Engineer: A lone phenylalanine is the only aromatic residue at this site, on a ricin B lectin domain-containing protein from Rhizoctonia solani. The target sequence is: MALPPGDYRVLTEDGKQSLFIPPPGLIGTPVEVVPSDMPLITVVHIEPRGDRYTLTRAEDPRGIPGAPVIGSFGPNPEPGQKVQIVPSGAEDTTEWRIEPLPHQPGTQNIYRIRPAEETGLGGLYWTATGNGQPVELIDFRDEPGQKWTFDRTGN

The starting design, a helical minibinder of 63 residues, is: SRAARRLALELLARRRRVLRRLERYERRLRRGGGPDDLDQVRFYMAQIRRFIRRLRRYLRRNR

Predicted starting complex, target first:
């Protein structure tokens, strides 16, 4: 259930909301969700690093210190903190665990996303809080807004 | 839907405001800024303009 490297659309479990990063995606830009029927969805590049992942806008440069990545400010995010574009190579949160949920045969793979440095239960998770609103890091809740799917695009 | 249309109009307004700020900054750079900064601002402006075109197309199709 590991995600291969590549370009993806990132959606909530019900498929109704899609990840959106307002262009031009400068440092500090919040990562949001928008209705999936809008043709404005951000393509995200996902690169595995061991048991962790880095996520970037697909059109951004990668592998350059300071390059914009999907993260959260500070090494230890707090409840309610936003998922935002941050510089790579700083002391910000820039790596994620993408954890599969148990799924029934014939169903789409569903994941939760949390900061890579967190282990065990009860950490913070990517949470959709409303269309046009930032994705936030919130304590575990068994709710659709904390469950995500990844649709490979391009190739 | 009416909610998706209202959000699209709000996104359009936000992006137009950012574009106007970048246009003002671009004019200042033309007077005394470095060429790399000018190219970078123009790259950002192009991204926003492309986004605005897509959003306006969406709004036309979803009246």
């Amino acid at each position: 259930m590991a995600l291969p490297p590549g370009d993806y659309r990132v959606l909530t479990e019900d498929g109704k909301q899609s990840l959106f990063i307002p262009p031009p995606g400068l440092i500090g830009t919040p990562v949001e969700v928008v209705p999936s029927d809008m043709p404005l969805i951000t393509v995200v590049h996902i690169e595995p690093r061991g048991d962790r992942y880095t996520l970037t806008r697909a059109e951004d440069p990668r592998g350059i210190p300071g390059a914009p990545v999907i993260g959260s400010f500070g090494p230890n995010p707090e409840p309610g903190q936003k998922v935002q574009i941050v510089p790579s190579g700083a002391e910000d949160t820039t790596e994620w665990r993408i954890e599969p949920l148990p799924h029934q045969p014939g169903t789409q793979n569903i994941y939760r996303i949390r900061p890579a440095e967190e282990t065990g239960l009860g950490g913070l998770y990517w949470t959709a809080t409303g269309n046009g609103q930032p994705v936030e890091l919130i304590d575990f809740r068994d709710e659709p807004g904390q469950k995500w799917t990844f649709d490979r695009t391009g190739n | 839907s009416r909610a998706a249309r209202r959000l699209a109009l709000e996104l359009l307004a936000r992006r137009r405001r950012v574009l106007r700020r970048l246009e003002r900054y671009e004019r200042r750079l033309r007077r005394g800024g470095g060429p790399d900064d000018l190219d970078q601002v123009r790259f950002y402006m192009a991204q926003i303009r492309r986004f605005i075109r897509r959003l306006r197309r969406y709004l036309r199709r979803n009246r």

What surrounds that phenylalanine?

Analyst: Target F20 lies in a strand, as do P35 and the charged E32 and R57. Loops supply P23, P24, L26, M38, P39, L40, E59, N131 and G132. All structures and outcomes here are computed, so real binding may differ. The starting design has no reliable predicted placement on the target.

Engineer: What does L7Y+Y58M do to the binder?

Analyst: It is predicted to bind worse. The first helix gains an aromatic ring and the second loses one, but neither design settles into a trustworthy pose, so contacts can't explain the result. We keep the start.

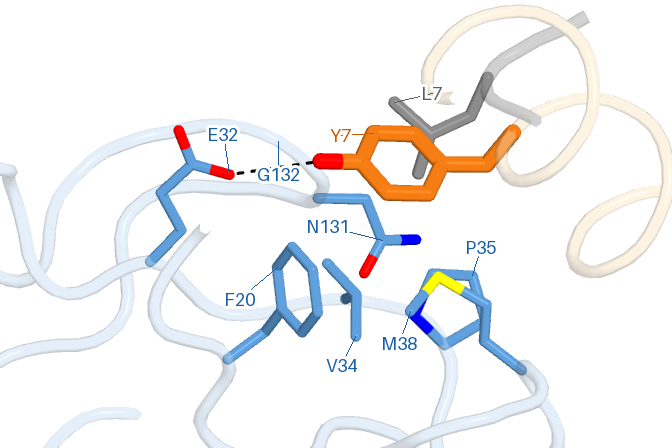
L7Y near target F20, P35, M38 and N131, with the old side chain gray, the new one orange and target residues blue. These views use one predicted model apiece and draw its polar contacts as dashes; the description keeps to bonds found in a majority of the models.

Engineer: And Q47I, in the second helix?

Analyst: This candidate is also predicted to bind worse. A polar amide becomes a branched hydrocarbon, and the placement remains too uncertain to say why that hurts. The start is still the current lead.

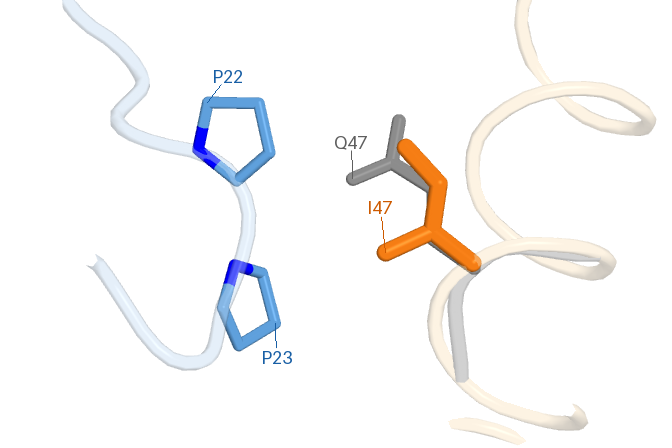
Q47I near target P22 and P23, with the old binder laid onto the new pose.

Engineer: How about I48V+L55I, both in that same helix?

Analyst: The pair is predicted to bind better, and becomes the current lead. A credible pose now appears, with binder V48 against target P24 and binder I55 against target L40. Both put nonpolar carbon on nonpolar surface, but the edits come together, so neither can take the credit alone.

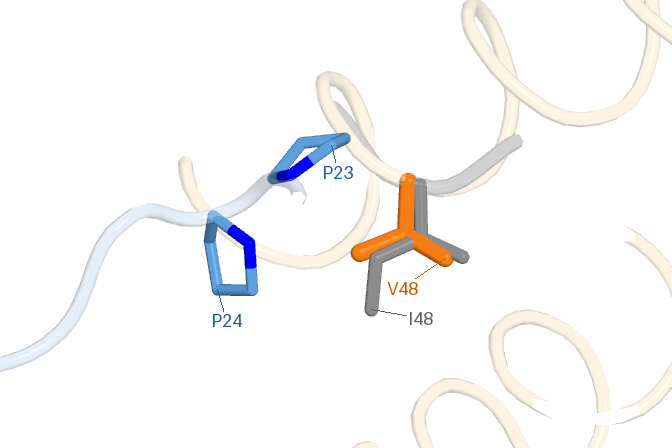
I48V with target P23 and P24.

Engineer: What happens with Q47E?

Analyst: Predicted binding is better again, and the edit stays. Binder Q47 rests on target P24 and hydrogen bonds to target R57. Glutamate has almost the same shape, so it keeps P24, also reaches P23, and makes a salt bridge with R57. There are costs: it sits near the like charge of target E59, and binder R50 loses its salt bridge to that residue. The pairing with R57 seems to outweigh them.

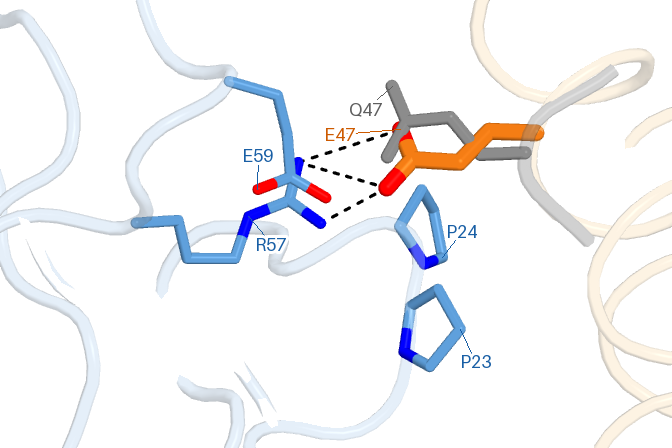
Q47E with target P23, P24, R57 and E59.

Engineer: And R54I, further along that helix?

Analyst: It is predicted to bind far better, so we carry it forward. Binder R54 lies against target L40, whereas isoleucine sits on target P39. A compact hydrophobic side chain probably suits this nonpolar loop more than a long, charged one. In the first helix, binder R14 also gains a hydrogen bond to the backbone of target G132, which may contribute.

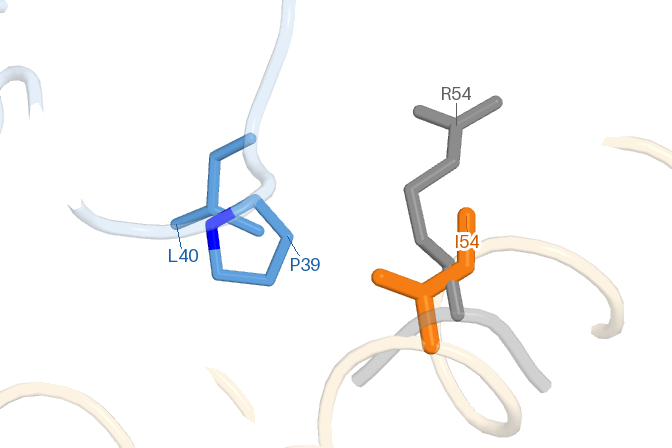
R54I with target P39 and L40.

Engineer: What about Y58S?

Analyst: That one is predicted to bind far worse, and is dropped. In the current lead, the binder's Y58 ring covers target M38 and P39. With serine, the pose is no longer dependable. Serine keeps a hydroxyl but has little surface to offer, which suggests the ring's bulk matters.

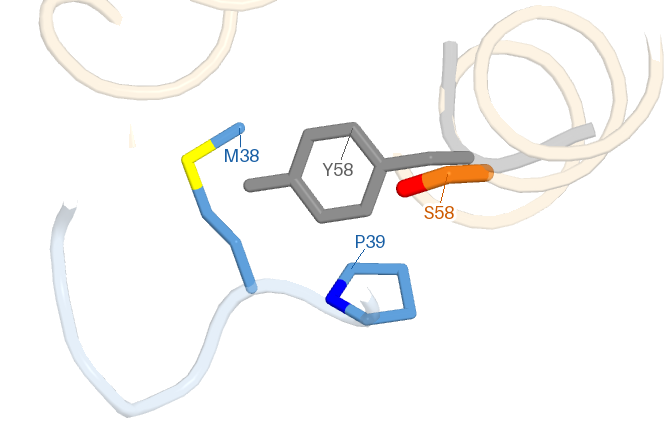
Y58S with target M38 and P39.

Engineer: How does E47W fare?

Analyst: The prediction is for far worse binding, so E47 stays. The glutamate touches target P23 and P24 and pairs with R57, while the tryptophan candidate can't be placed reliably. Aromatic rings often stack well on prolines, but here the lost charge, the added bulk or both appear to count for more.

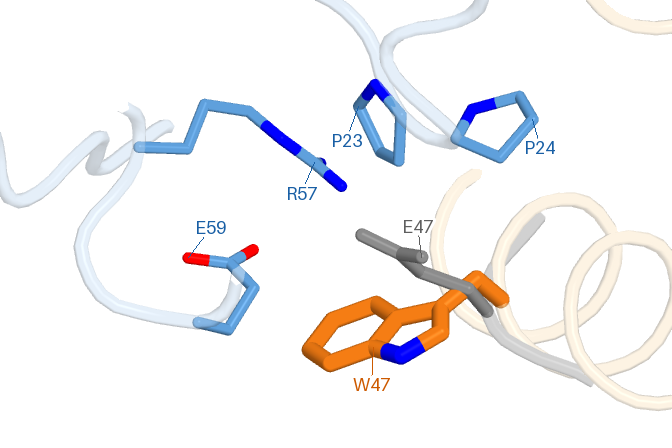
E47W with target P23, P24, R57 and E59.

Engineer: What comes of L7Q+R14F, in the first helix?

Analyst: Together they are predicted to bind far worse, and we keep neither. Binder L7 nestles against target P35 and N131, while R14 has a salt bridge to target E32 and its hydrogen bond to G132. Glutamine is more polar than leucine, and phenylalanine can form neither of the arginine's bonds. The pose becomes uncertain, and either edit could be responsible.

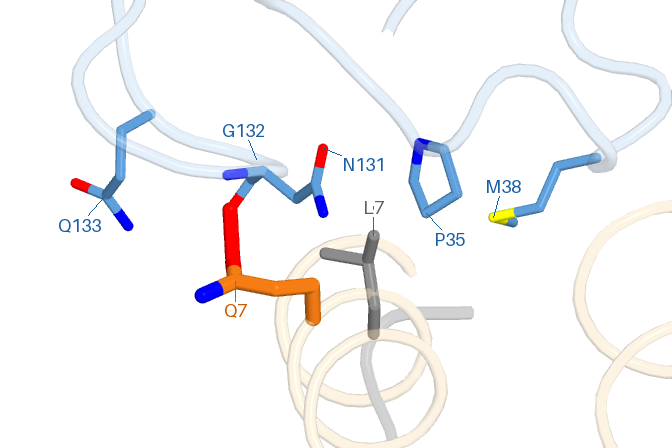
L7Q with target P35, M38, N131 and G132.

Engineer: And E47K+I55V?

Analyst: This candidate is predicted to bind far worse, leaving the current lead in place. Binder K47 still touches target P24 and forms a salt bridge with E59, but now faces a like charge in R57. Binder V55 only grazes target L40, which isoleucine contacts properly. Binder R15 picks up contact with target P23. The pattern fits R57 being the more useful charge partner, though the shorter residue at 55 could also explain the loss.

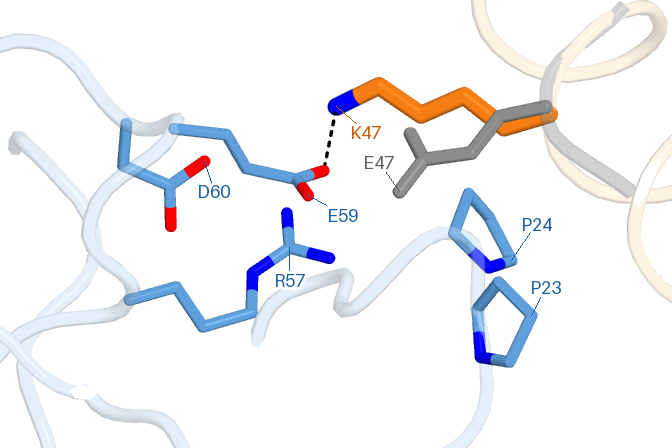
E47K with target P23, P24, R57 and E59.

Engineer: What does A8L do?

Analyst: It is predicted to bind far worse, so we keep alanine. Binder A8 just brushes target M38, while leucine presses against M38 and L40. Binder L7 also gains M38, and binder L11 gains target F20 and L40. However, L7 loses N131, R14 loses its bond to G132, and I54 loses P39. The larger side chain probably shifts how the helices sit, so the new contacts come at the expense of more useful ones.

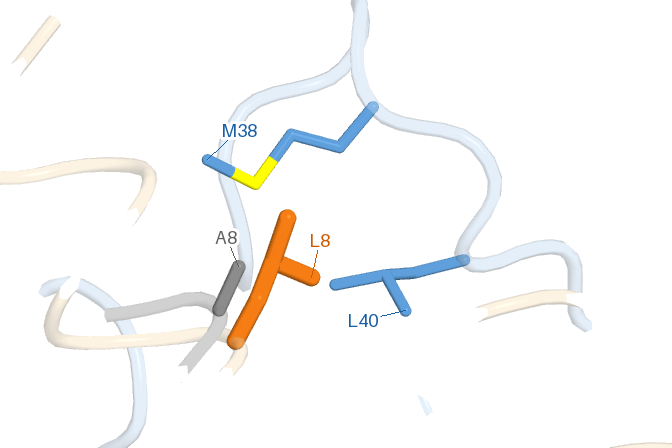
A8L with target M38 and L40.

Engineer: How about Y58F?

Analyst: Predicted binding is worse, and tyrosine stays. Phenylalanine covers the same target residues, M38 and P39, and binder L7 gains contact with M38. The contacts don't explain the decline. Still, losing the hydroxyl costs less than losing the ring did with serine.

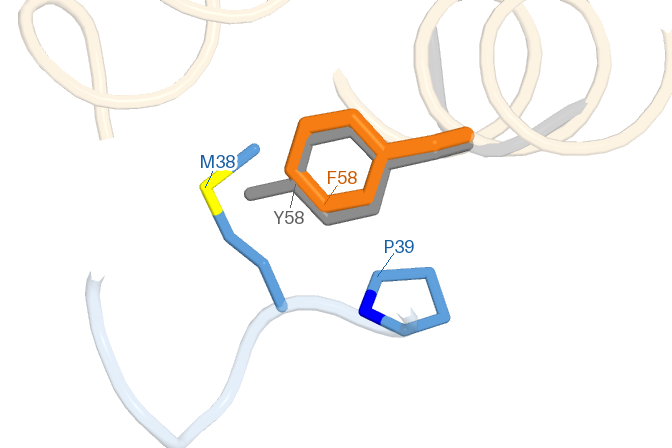
Y58F with target M38 and P39.

Engineer: What of V18G+E47N?

Analyst: The pair is predicted to bind far worse and is set aside. In the current lead, V18 in the first helix skims target P24, and E47 bridges to target R57. After the edits there is no reliable pose. Asparagine is shorter and uncharged, and glycine tends to destabilize helices, so both are plausible causes.

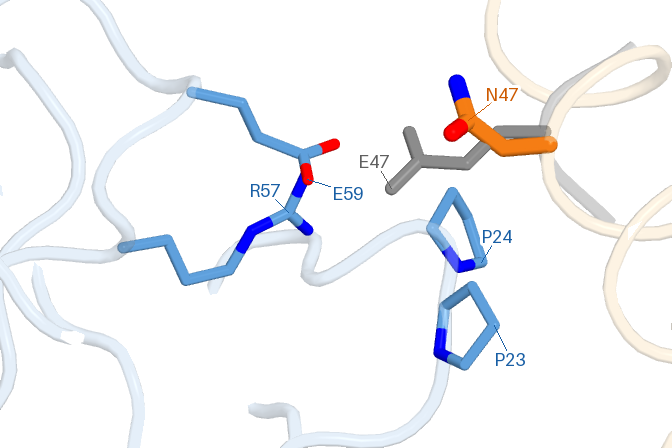
E47N with target P23, P24, R57 and E59.

Engineer: And I55R?

Analyst: Far worse binding is predicted, so I55 remains. Arginine trades the isoleucine's contact with target L40 for a hydrogen bond to the backbone of P39, and binder Y58 comes away from target M38. That polar bond seems poor compensation for disturbing the nonpolar fit along this loop.

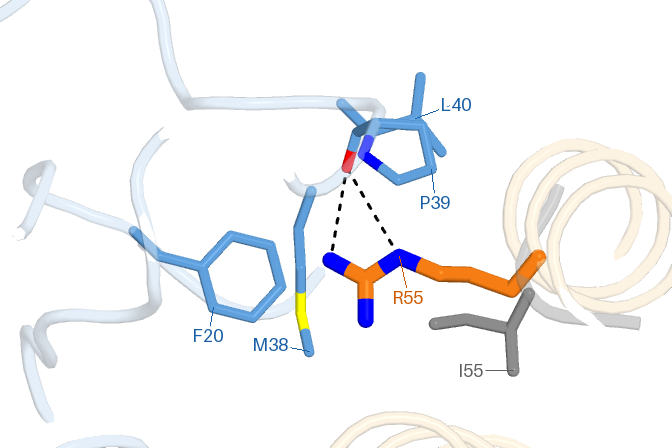
I55R with target F20, M38, P39 and L40.

Engineer: What happens with F51M, in the second helix?

Analyst: It is predicted to bind better, and becomes the current lead. Methionine meets the same target residues as phenylalanine: F20, P23 and L40. Elsewhere, binder L7 gains target M38, and binder E47 loses P23. A slimmer, flexible side chain may fit this hydrophobic patch more easily than a rigid ring, though the contacts alone don't establish that.

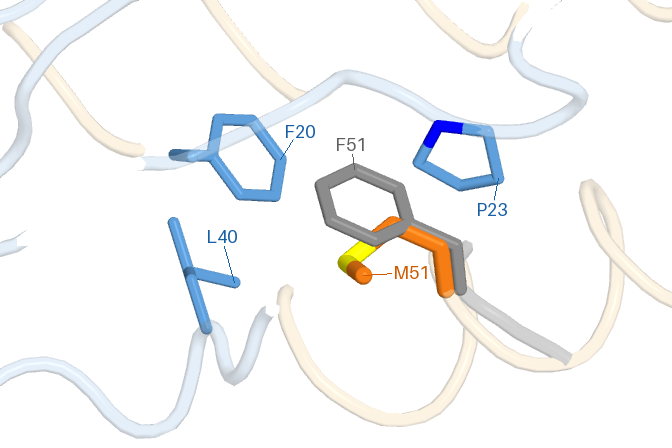
F51M with target F20, P23 and L40.

Engineer: How does A4Q, near the binder's N-terminus, compare?

Analyst: It is predicted to bind about the same, so the current lead stands. Binder A4 hardly reaches target M38, whereas glutamine lies against P35 and M38 and hydrogen bonds to target D37. Binder I55 regains a contact with target L40 that has faded in the current lead, while L7 loses M38. The gains and the loss may cancel, and a hydrogen bond at an interface's edge often adds little, since water can supply one too.

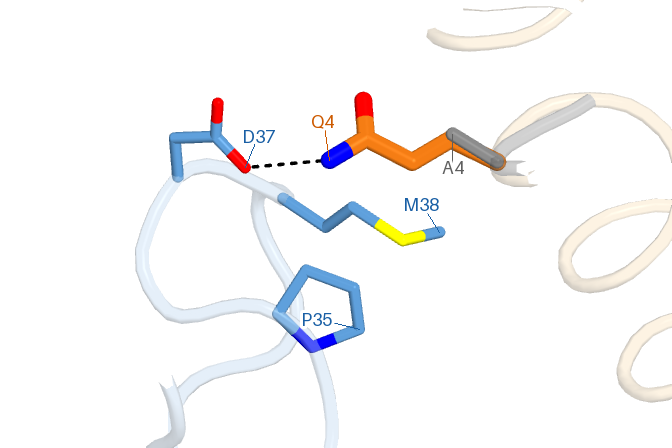
A4Q with target P35, D37 and M38.

Engineer: And L7V?

Analyst: That is predicted to bind far worse, and we keep leucine. Binder L7 spans target P35, M38 and N131. Valine holds P35 and M38 but falls short of N131. The lost reach may matter, as may valine's weaker tendency to form a helix.

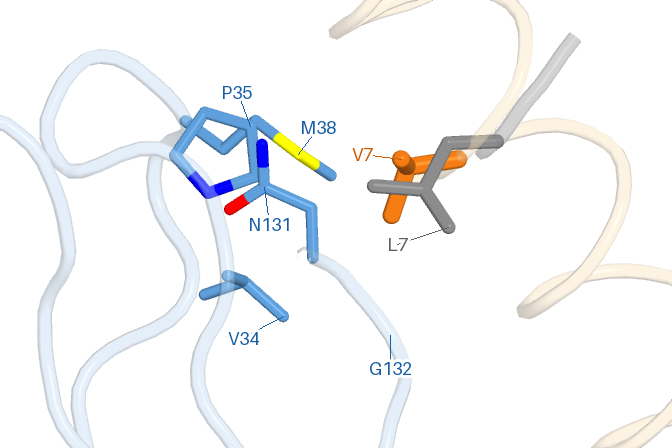
L7V with target P35, M38, N131 and G132.

Engineer: Which design comes out best overall?

Analyst: The one carrying Q47E+I48V+F51M+R54I+L55I. It has a confidently modelled interface and is predicted to bind far better than the start. Its sequence is: SRAARRLALELLARRRRVLRRLERYERRLRRGGGPDDLDQVRFYMAEVRRMIRIIRRYLRRNR

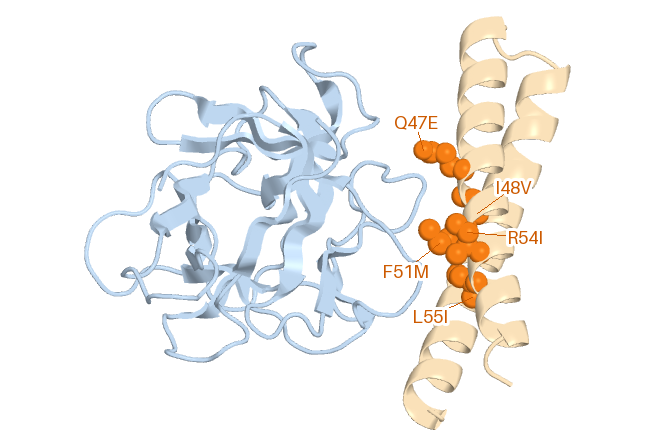
The whole final complex, with the target pale blue, the binder pale orange and side chains that differ from the start as orange spheres.

Engineer: So what does this target want from a binder?

Analyst: The predictions favor a mostly nonpolar face with a few well-placed charges. On the binder's second helix, that means methionine at 51 against target F20, P23 and L40, isoleucine at 54 on P39, and tyrosine at 58 over M38 and P39. Binder V48 and Y44 cover target P24, with Y44 also reaching L26. Isoleucine is favored over arginine at 55, although its contact with L40 comes and goes. Position 47 does best with glutamate paired to target R57, despite nearby E59.

On the first helix, the predictions favor leucine at 7, reaching target P35, M38 and N131, and a small residue at 8. Binder R14 bonds to target E32 and the G132 backbone, and R15 to the P23 backbone, though no candidate tests either arginine alone.

They disfavor arginine at 54 or 55, hydrophobic replacements at 47, trimming the side chains at 7 or 58, and added bulk at 8 that displaces existing contacts.